Side-chain replacements in a minibinder against a bacterial UspA domain

Target, a bacterial UspA domain-containing protein: MADIHPFISGRDAMYKSILLAAALQQWERYSVHALAAREVAAALAPHAKQLHVLSVYENDSARLPSSGLPAEMAAKLREQLIQETDRLMTEKLSEYVAPLVSQGVPVSKILRLGSPRHVIVEVASELEADLLVIGSHSKRGLFDIALGDTARHVSAHAPCMVLMVAPKK

Starting binder, 68 residues: MSKKDVKLFLALALYLLAKILKTEAQAKLKAFIKAFINGDDEDNEEEEKEFEAIKKELIEAAKKEAAS

The target site includes loop residues Q26, W27, E28, D60, L64, P65 and S67 through P70, along with helical residues R63, M73, K76, L77, Q80, L81 and E84. Every structure and binding outcome here is a computer prediction, not a measurement. Replacements are made in the binder's template, the best design so far, which at first has no reliably modelled pose.

1. Problem: What follows from F to I at position 9, in helix 1, where no contacts can yet be assigned? Solution: The variant ranks worse and is dropped. Its pose is also uncertain, so contacts cannot explain the loss.

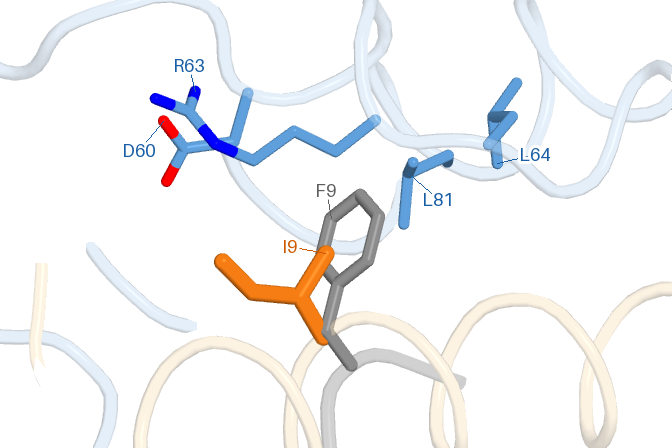
F to I at position 9, with target D60, R63, L64 and L81 (old side chain gray, new orange, target blue). Dashes in these pictures mark polar contacts in a single prediction; the text counts only contacts that most of the models share.

2. Problem: How do I to M at position 37 (helix 2) and E to F at position 65 (helix 3), both without known contacts, fare together? Solution: Predicted binding is reduced. No dependable pose emerges, and neither replacement can be singled out.

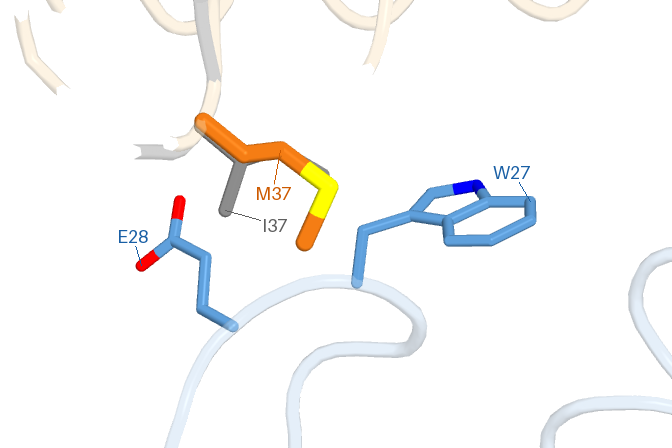
I to M at position 37 near target W27 and E28, with the old binder overlaid on the new pose.

3. Problem: Helix 1, still unplaced, receives L to F at position 17 and I to T at position 20. What happens? Solution: Predicted affinity decreases. The pair adds a ring and a hydroxyl, but the pose remains too doubtful to interpret.

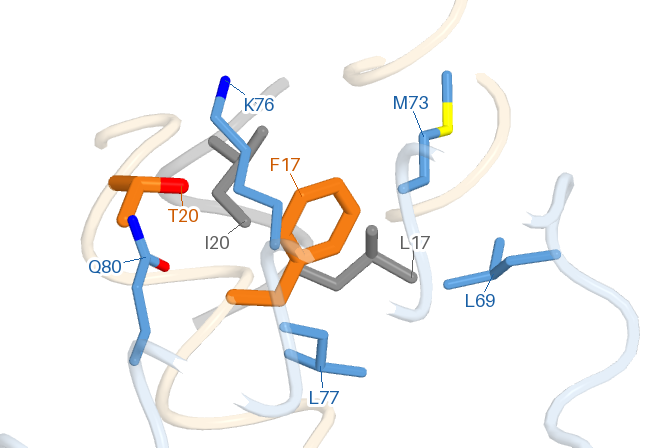
L to F at position 17 and I to T at position 20, with target L69, M73, K76, L77 and Q80.

4. Problem: What about I to E at position 20 alone, again without established contacts? Solution: The charge is predicted to be damaging. Glutamate forms no trustworthy interface, and the starting design remains the template.

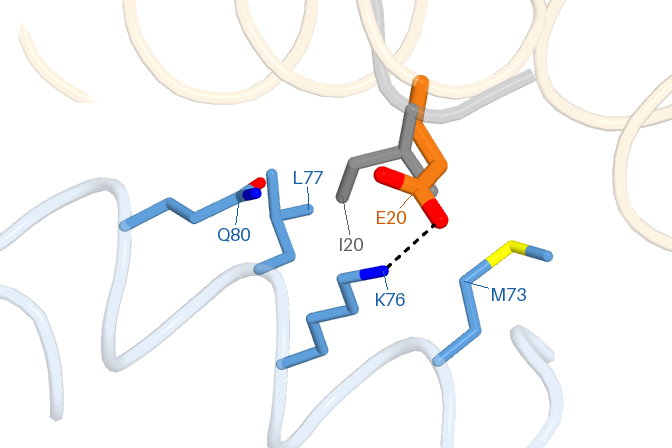
I to E at position 20, with target M73, K76, L77 and Q80.

5. Problem: I37 in helix 2 has no assigned partner. What does I to Q at position 37 do? Solution: Predicted binding is improved, and this variant becomes the template. A credible pose appears, with Q37 against target W27. Its amide may suit the partly exposed edge of that ring.

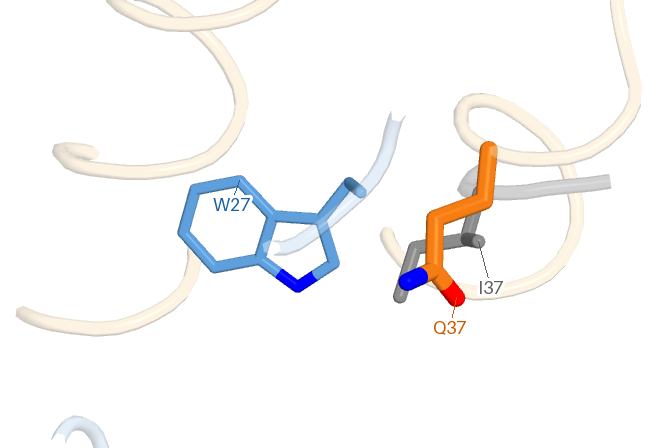
I to Q at position 37, with target W27.

6. Problem: In helix 1, L8 rests against target W27, A13 grazes L64, P65, L77 and L81, and L14 brushes P65. What follows from L to M at position 8, A to V at position 13 and L to N at position 14? Solution: The variant ranks far worse and is discarded. The pose becomes unreliable. Valine might crowd the interface or asparagine weaken the helix, but these effects cannot be separated.

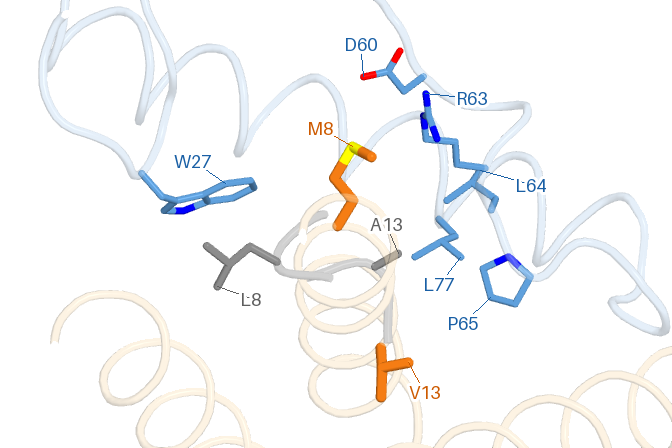
L to M at position 8 and A to V at position 13, overlaid on the earlier pose, with target W27, D60, R63, L64, P65 and L77.

7. Problem: In helix 1, V6 skims target R63, while L12 meets W27, L81 and E84. How do V to E at position 6 and L to M at position 12 fare? Solution: Predicted affinity increases greatly, and both are kept. E6 still only skims R63, and M12 retains W27 and E84. Binder D5 gains a salt bridge to R63, and L10 settles against P65. Added negative charge near R63 or a more flexible residue 12 could be seating the helix better.

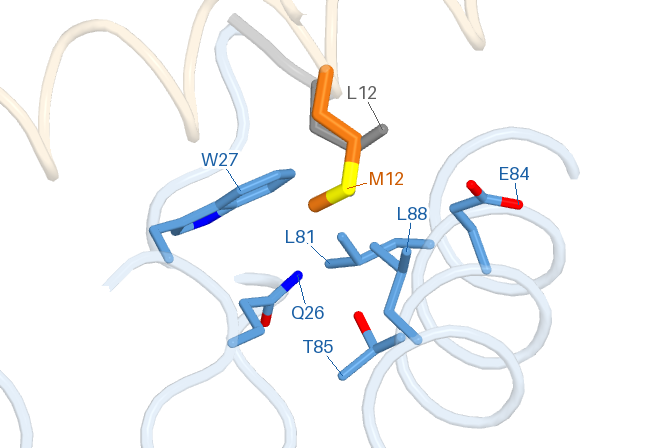
L to M at position 12, with target Q26, W27, L81, E84, T85 and L88.

8. Problem: Binder I20 lies against target K76, L77 and Q80; in helix 3, A62 meets M73 and K63 grazes G68. What comes of I to L at position 20, A to M at position 62 and K to Q at position 63? Solution: Predicted binding is sharply reduced, so the template stays. No reliable pose survives. Altered branching at 20 or extra bulk at 62 may spoil the fit, though neither is tested alone.

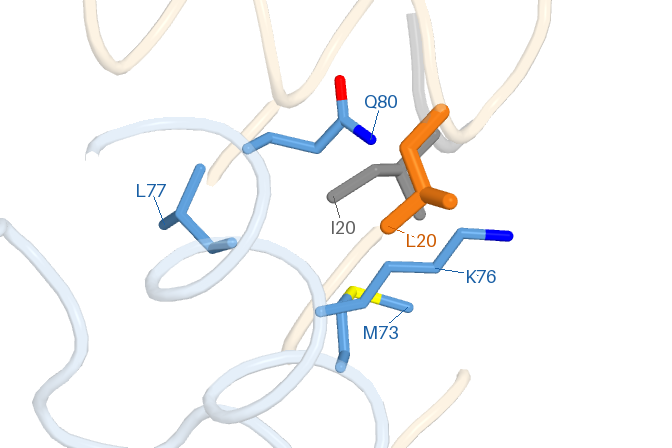
I to L at position 20, overlaid on the earlier pose, with target M73, K76, L77 and Q80.

9. Problem: Binder M1, in the opening loop, contacts target R63, M12 contacts W27 and E84, and A66 in helix 3 contacts P70. What follows from M to L at position 1, M to N at position 12 and A to G at position 66? Solution: The variant ranks better, and all three carry forward. N12 keeps W27, L1 brushes E28 and R63, and G66 only grazes P70. Binder D5 gains contact with E28, while A62 loses M73. These mostly lighter contacts do not explain the gain.

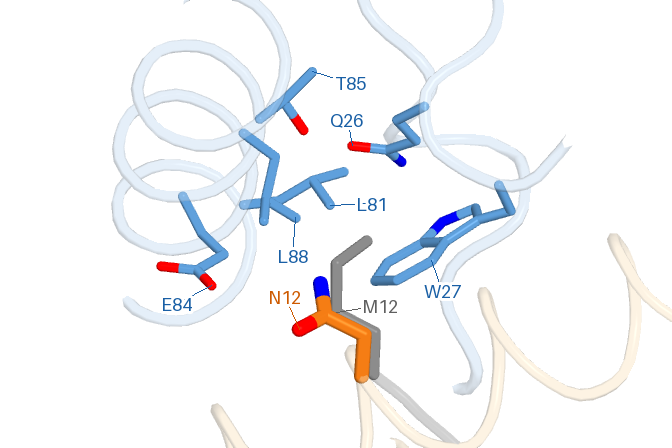
M to N at position 12, with target Q26, W27, L81, E84, T85 and L88.

10. Problem: Binder F9 nestles among target D60, R63, L64 and L81, while K55 in helix 3 has no lasting partner. How do F to R at position 9 and K to E at position 55 fare? Solution: The pair is predicted to be highly damaging. R9 forms a salt bridge with D60 but sits near the positive R63 and loses L64 and L81; E55 merely brushes P65. Binder S2 and D5 lose their contacts with E28, and D5 its bridge to R63. The new ion pair probably cannot repay these losses.

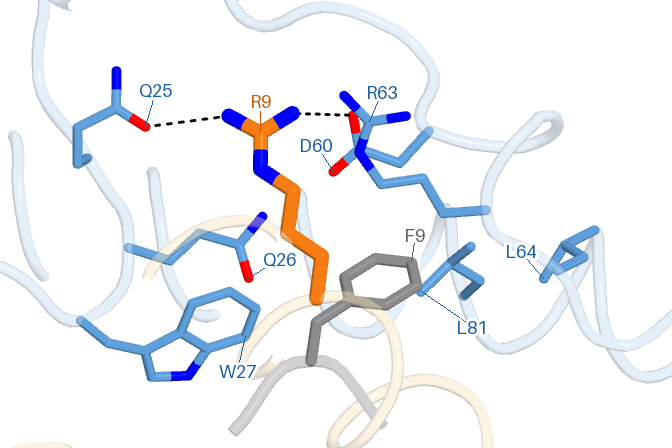
F to R at position 9, with target W27, D60, R63, L64 and L81.

11. Problem: What if F to R at position 9 instead accompanies I to V at position 59, a helix 3 residue grazing target P65 and L69? Solution: Predicted affinity decreases. The pose shifts: V59 meets P65 and L69 more fully, binder N12 hydrogen-bonds to Q26, and L17 reaches L64. R9 touches W27 and bridges to D60, but again neighbours R63, while S2 and D5 lose E28. The new contacts may partly offset the missing ring.

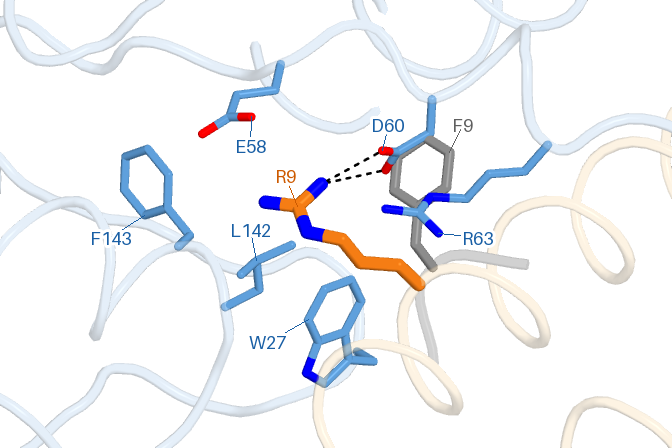
F to R at position 9 near target W27, D60 and R63, with the old binder overlaid on the new pose.

12. Problem: Binder L1 brushes target E28 and R63, D5 adjoins E28 and bridges to R63, and A13 rests on P65. What follows from L to M at position 1, D to E at position 5 and A to V at position 13? Solution: This variant ranks worse. M1 reaches G141, E5 keeps its partners and adds W27, and V13 adds L64 and L77. However, binder S2 loses its hydrogen bond to E28, F9 loses L64, and L10 loses P65. Larger side chains may be propping helix 1 away from the target.

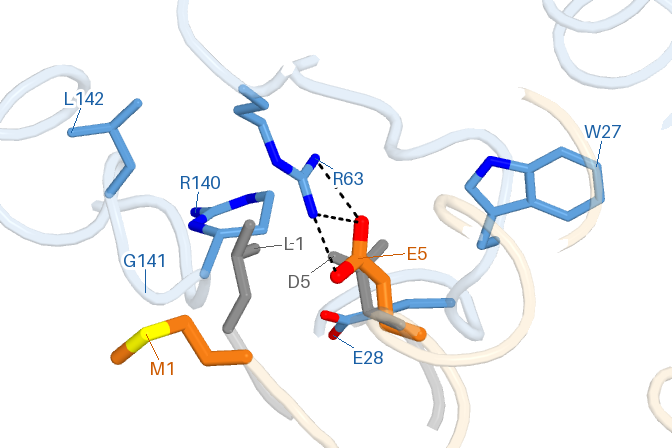
D to E at position 5 and L to M at position 1, with target W27, E28, R63, R140, G141 and L142.

13. Problem: Binder loop residue T23 has no persistent target contact. What does T to S at position 23 do? Solution: Predicted binding is essentially unchanged, and the template keeps threonine. Serine also stays clear of the target, so the lost methyl probably matters little.

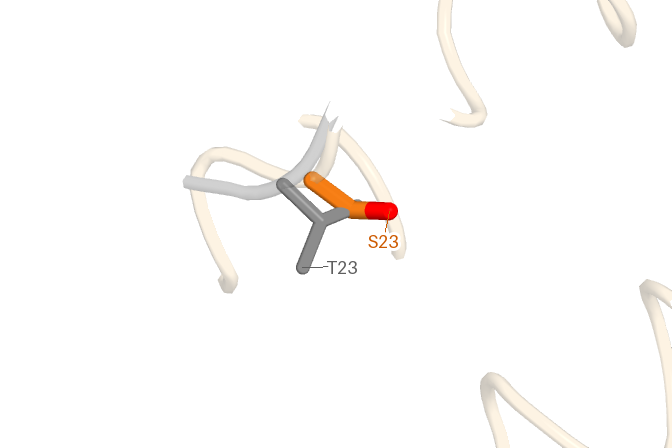
T to S at position 23, with no target residue near enough to draw.

14. Problem: Binder G66 grazes target P70. What is the effect of G to A at position 66? Solution: Alanine is predicted to be tolerated, with no clear gain, so glycine stays. A66 meets P70 more fully, and binder L17, I59 and A62 gain L69, G68 and M73 respectively. This suggests that variant 9 owes its gain to position 1, position 12 or both.

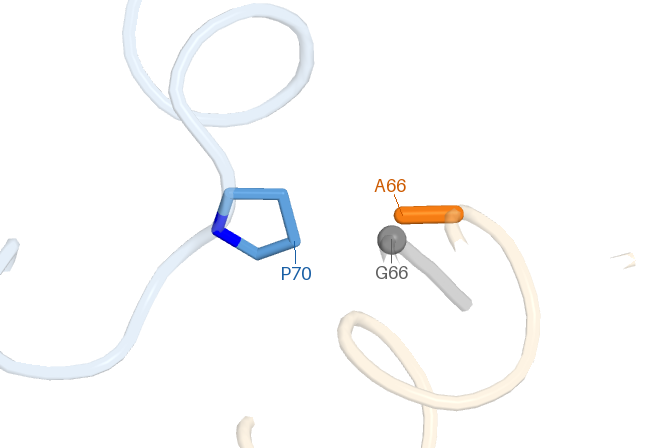
G to A at position 66, with target P70.

15. Problem: With F9 still among target D60, R63, L64 and L81, what does F to R at position 9 do alone? Solution: Predicted affinity decreases steeply. R9 only skims Q25, W27, D60 and S61, and binder D5 loses its bridge to R63. Every arginine variant gives up this position's contacts with L64 and L81, suggesting that the ring's hydrophobic fit matters more than pairing with D60.

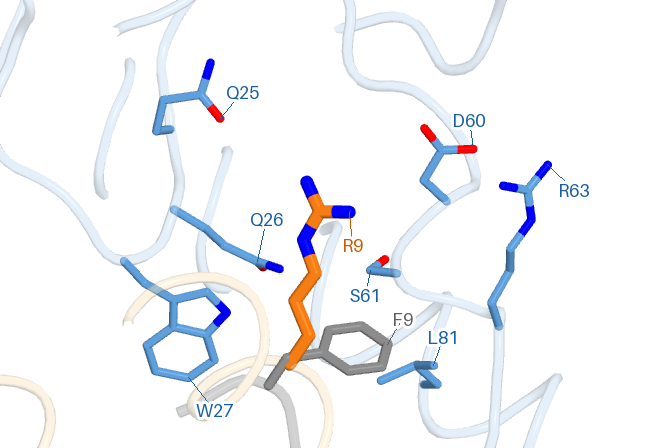
F to R at position 9, with target Q25, W27, D60, S61, R63 and L81.

16. Problem: Binder L1 brushes target E28 and R63, L14 grazes P65, and K63 lies against G68. How do L to M at position 1, L to A at position 14 and K to R at position 63 fare? Solution: Predicted binding is reduced. The binder's new R63 hydrogen-bonds to the backbone of target S67, and M1 brushes target R63, but A13 and A14 both lack contact with P65. Looser packing there may outweigh the new bond, though no replacement is isolated.

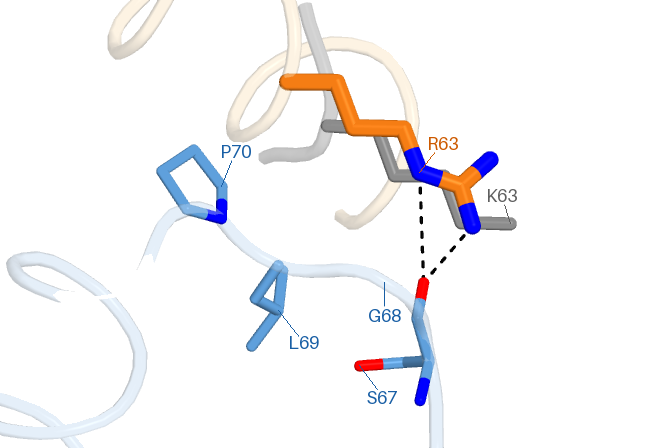
K to R at position 63, with target S67, G68, L69 and P70.

The best design overall is variant 9, which ranks far better than the start and has a confidently predicted interface. It differs from the start by L1, E6, N12, Q37 and G66.

Final binder: LSKKDEKLFLANALYLLAKILKTEAQAKLKAFIKAFQNGDDEDNEEEEKEFEAIKKELIEAAKKEGAS

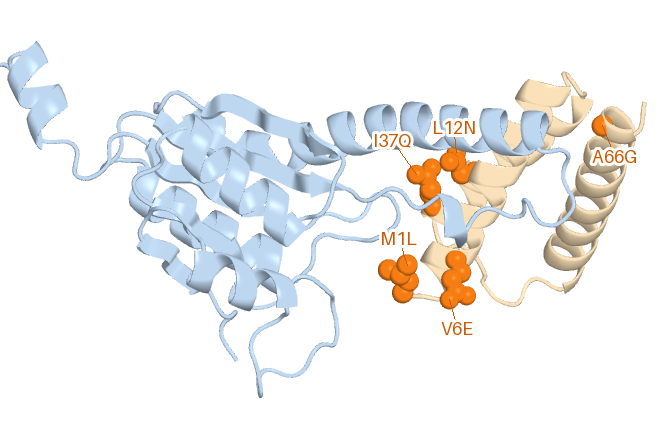
The final complex, with the target pale blue, the binder pale orange and side chains that differ from the start as orange spheres.

The predictions favor a largely hydrophobic face on binder helix 1. Aromatic F9 sits among target D60, R63, L64 and L81, while L10 and small A13 cover P65. Binder L16 meets Q80, L81 and E84, and branched I20 spans M73, K76, L77 and Q80. Binder L17, L21 and E65 also adjoin M73, and K63 meets G68.

Around target W27, the predictions favor nonpolar L8 and I33 alongside the amides N12 and Q37, with glutamine at 37 the only gain traced to a single replacement. Nearby, binder S2 supplies a hydrogen bond to E28, and acidic D5 pairs with target R63 despite the like charge of E28.

The predictions argue against arginine or isoleucine at position 9 and glutamate at 20. Valine at 13 and threonine or leucine at 20 are also suspect, though tested only in combinations. Small changes at 23 and 66 appear neutral, and extra contacts are a poor trade when they unseat helix 1.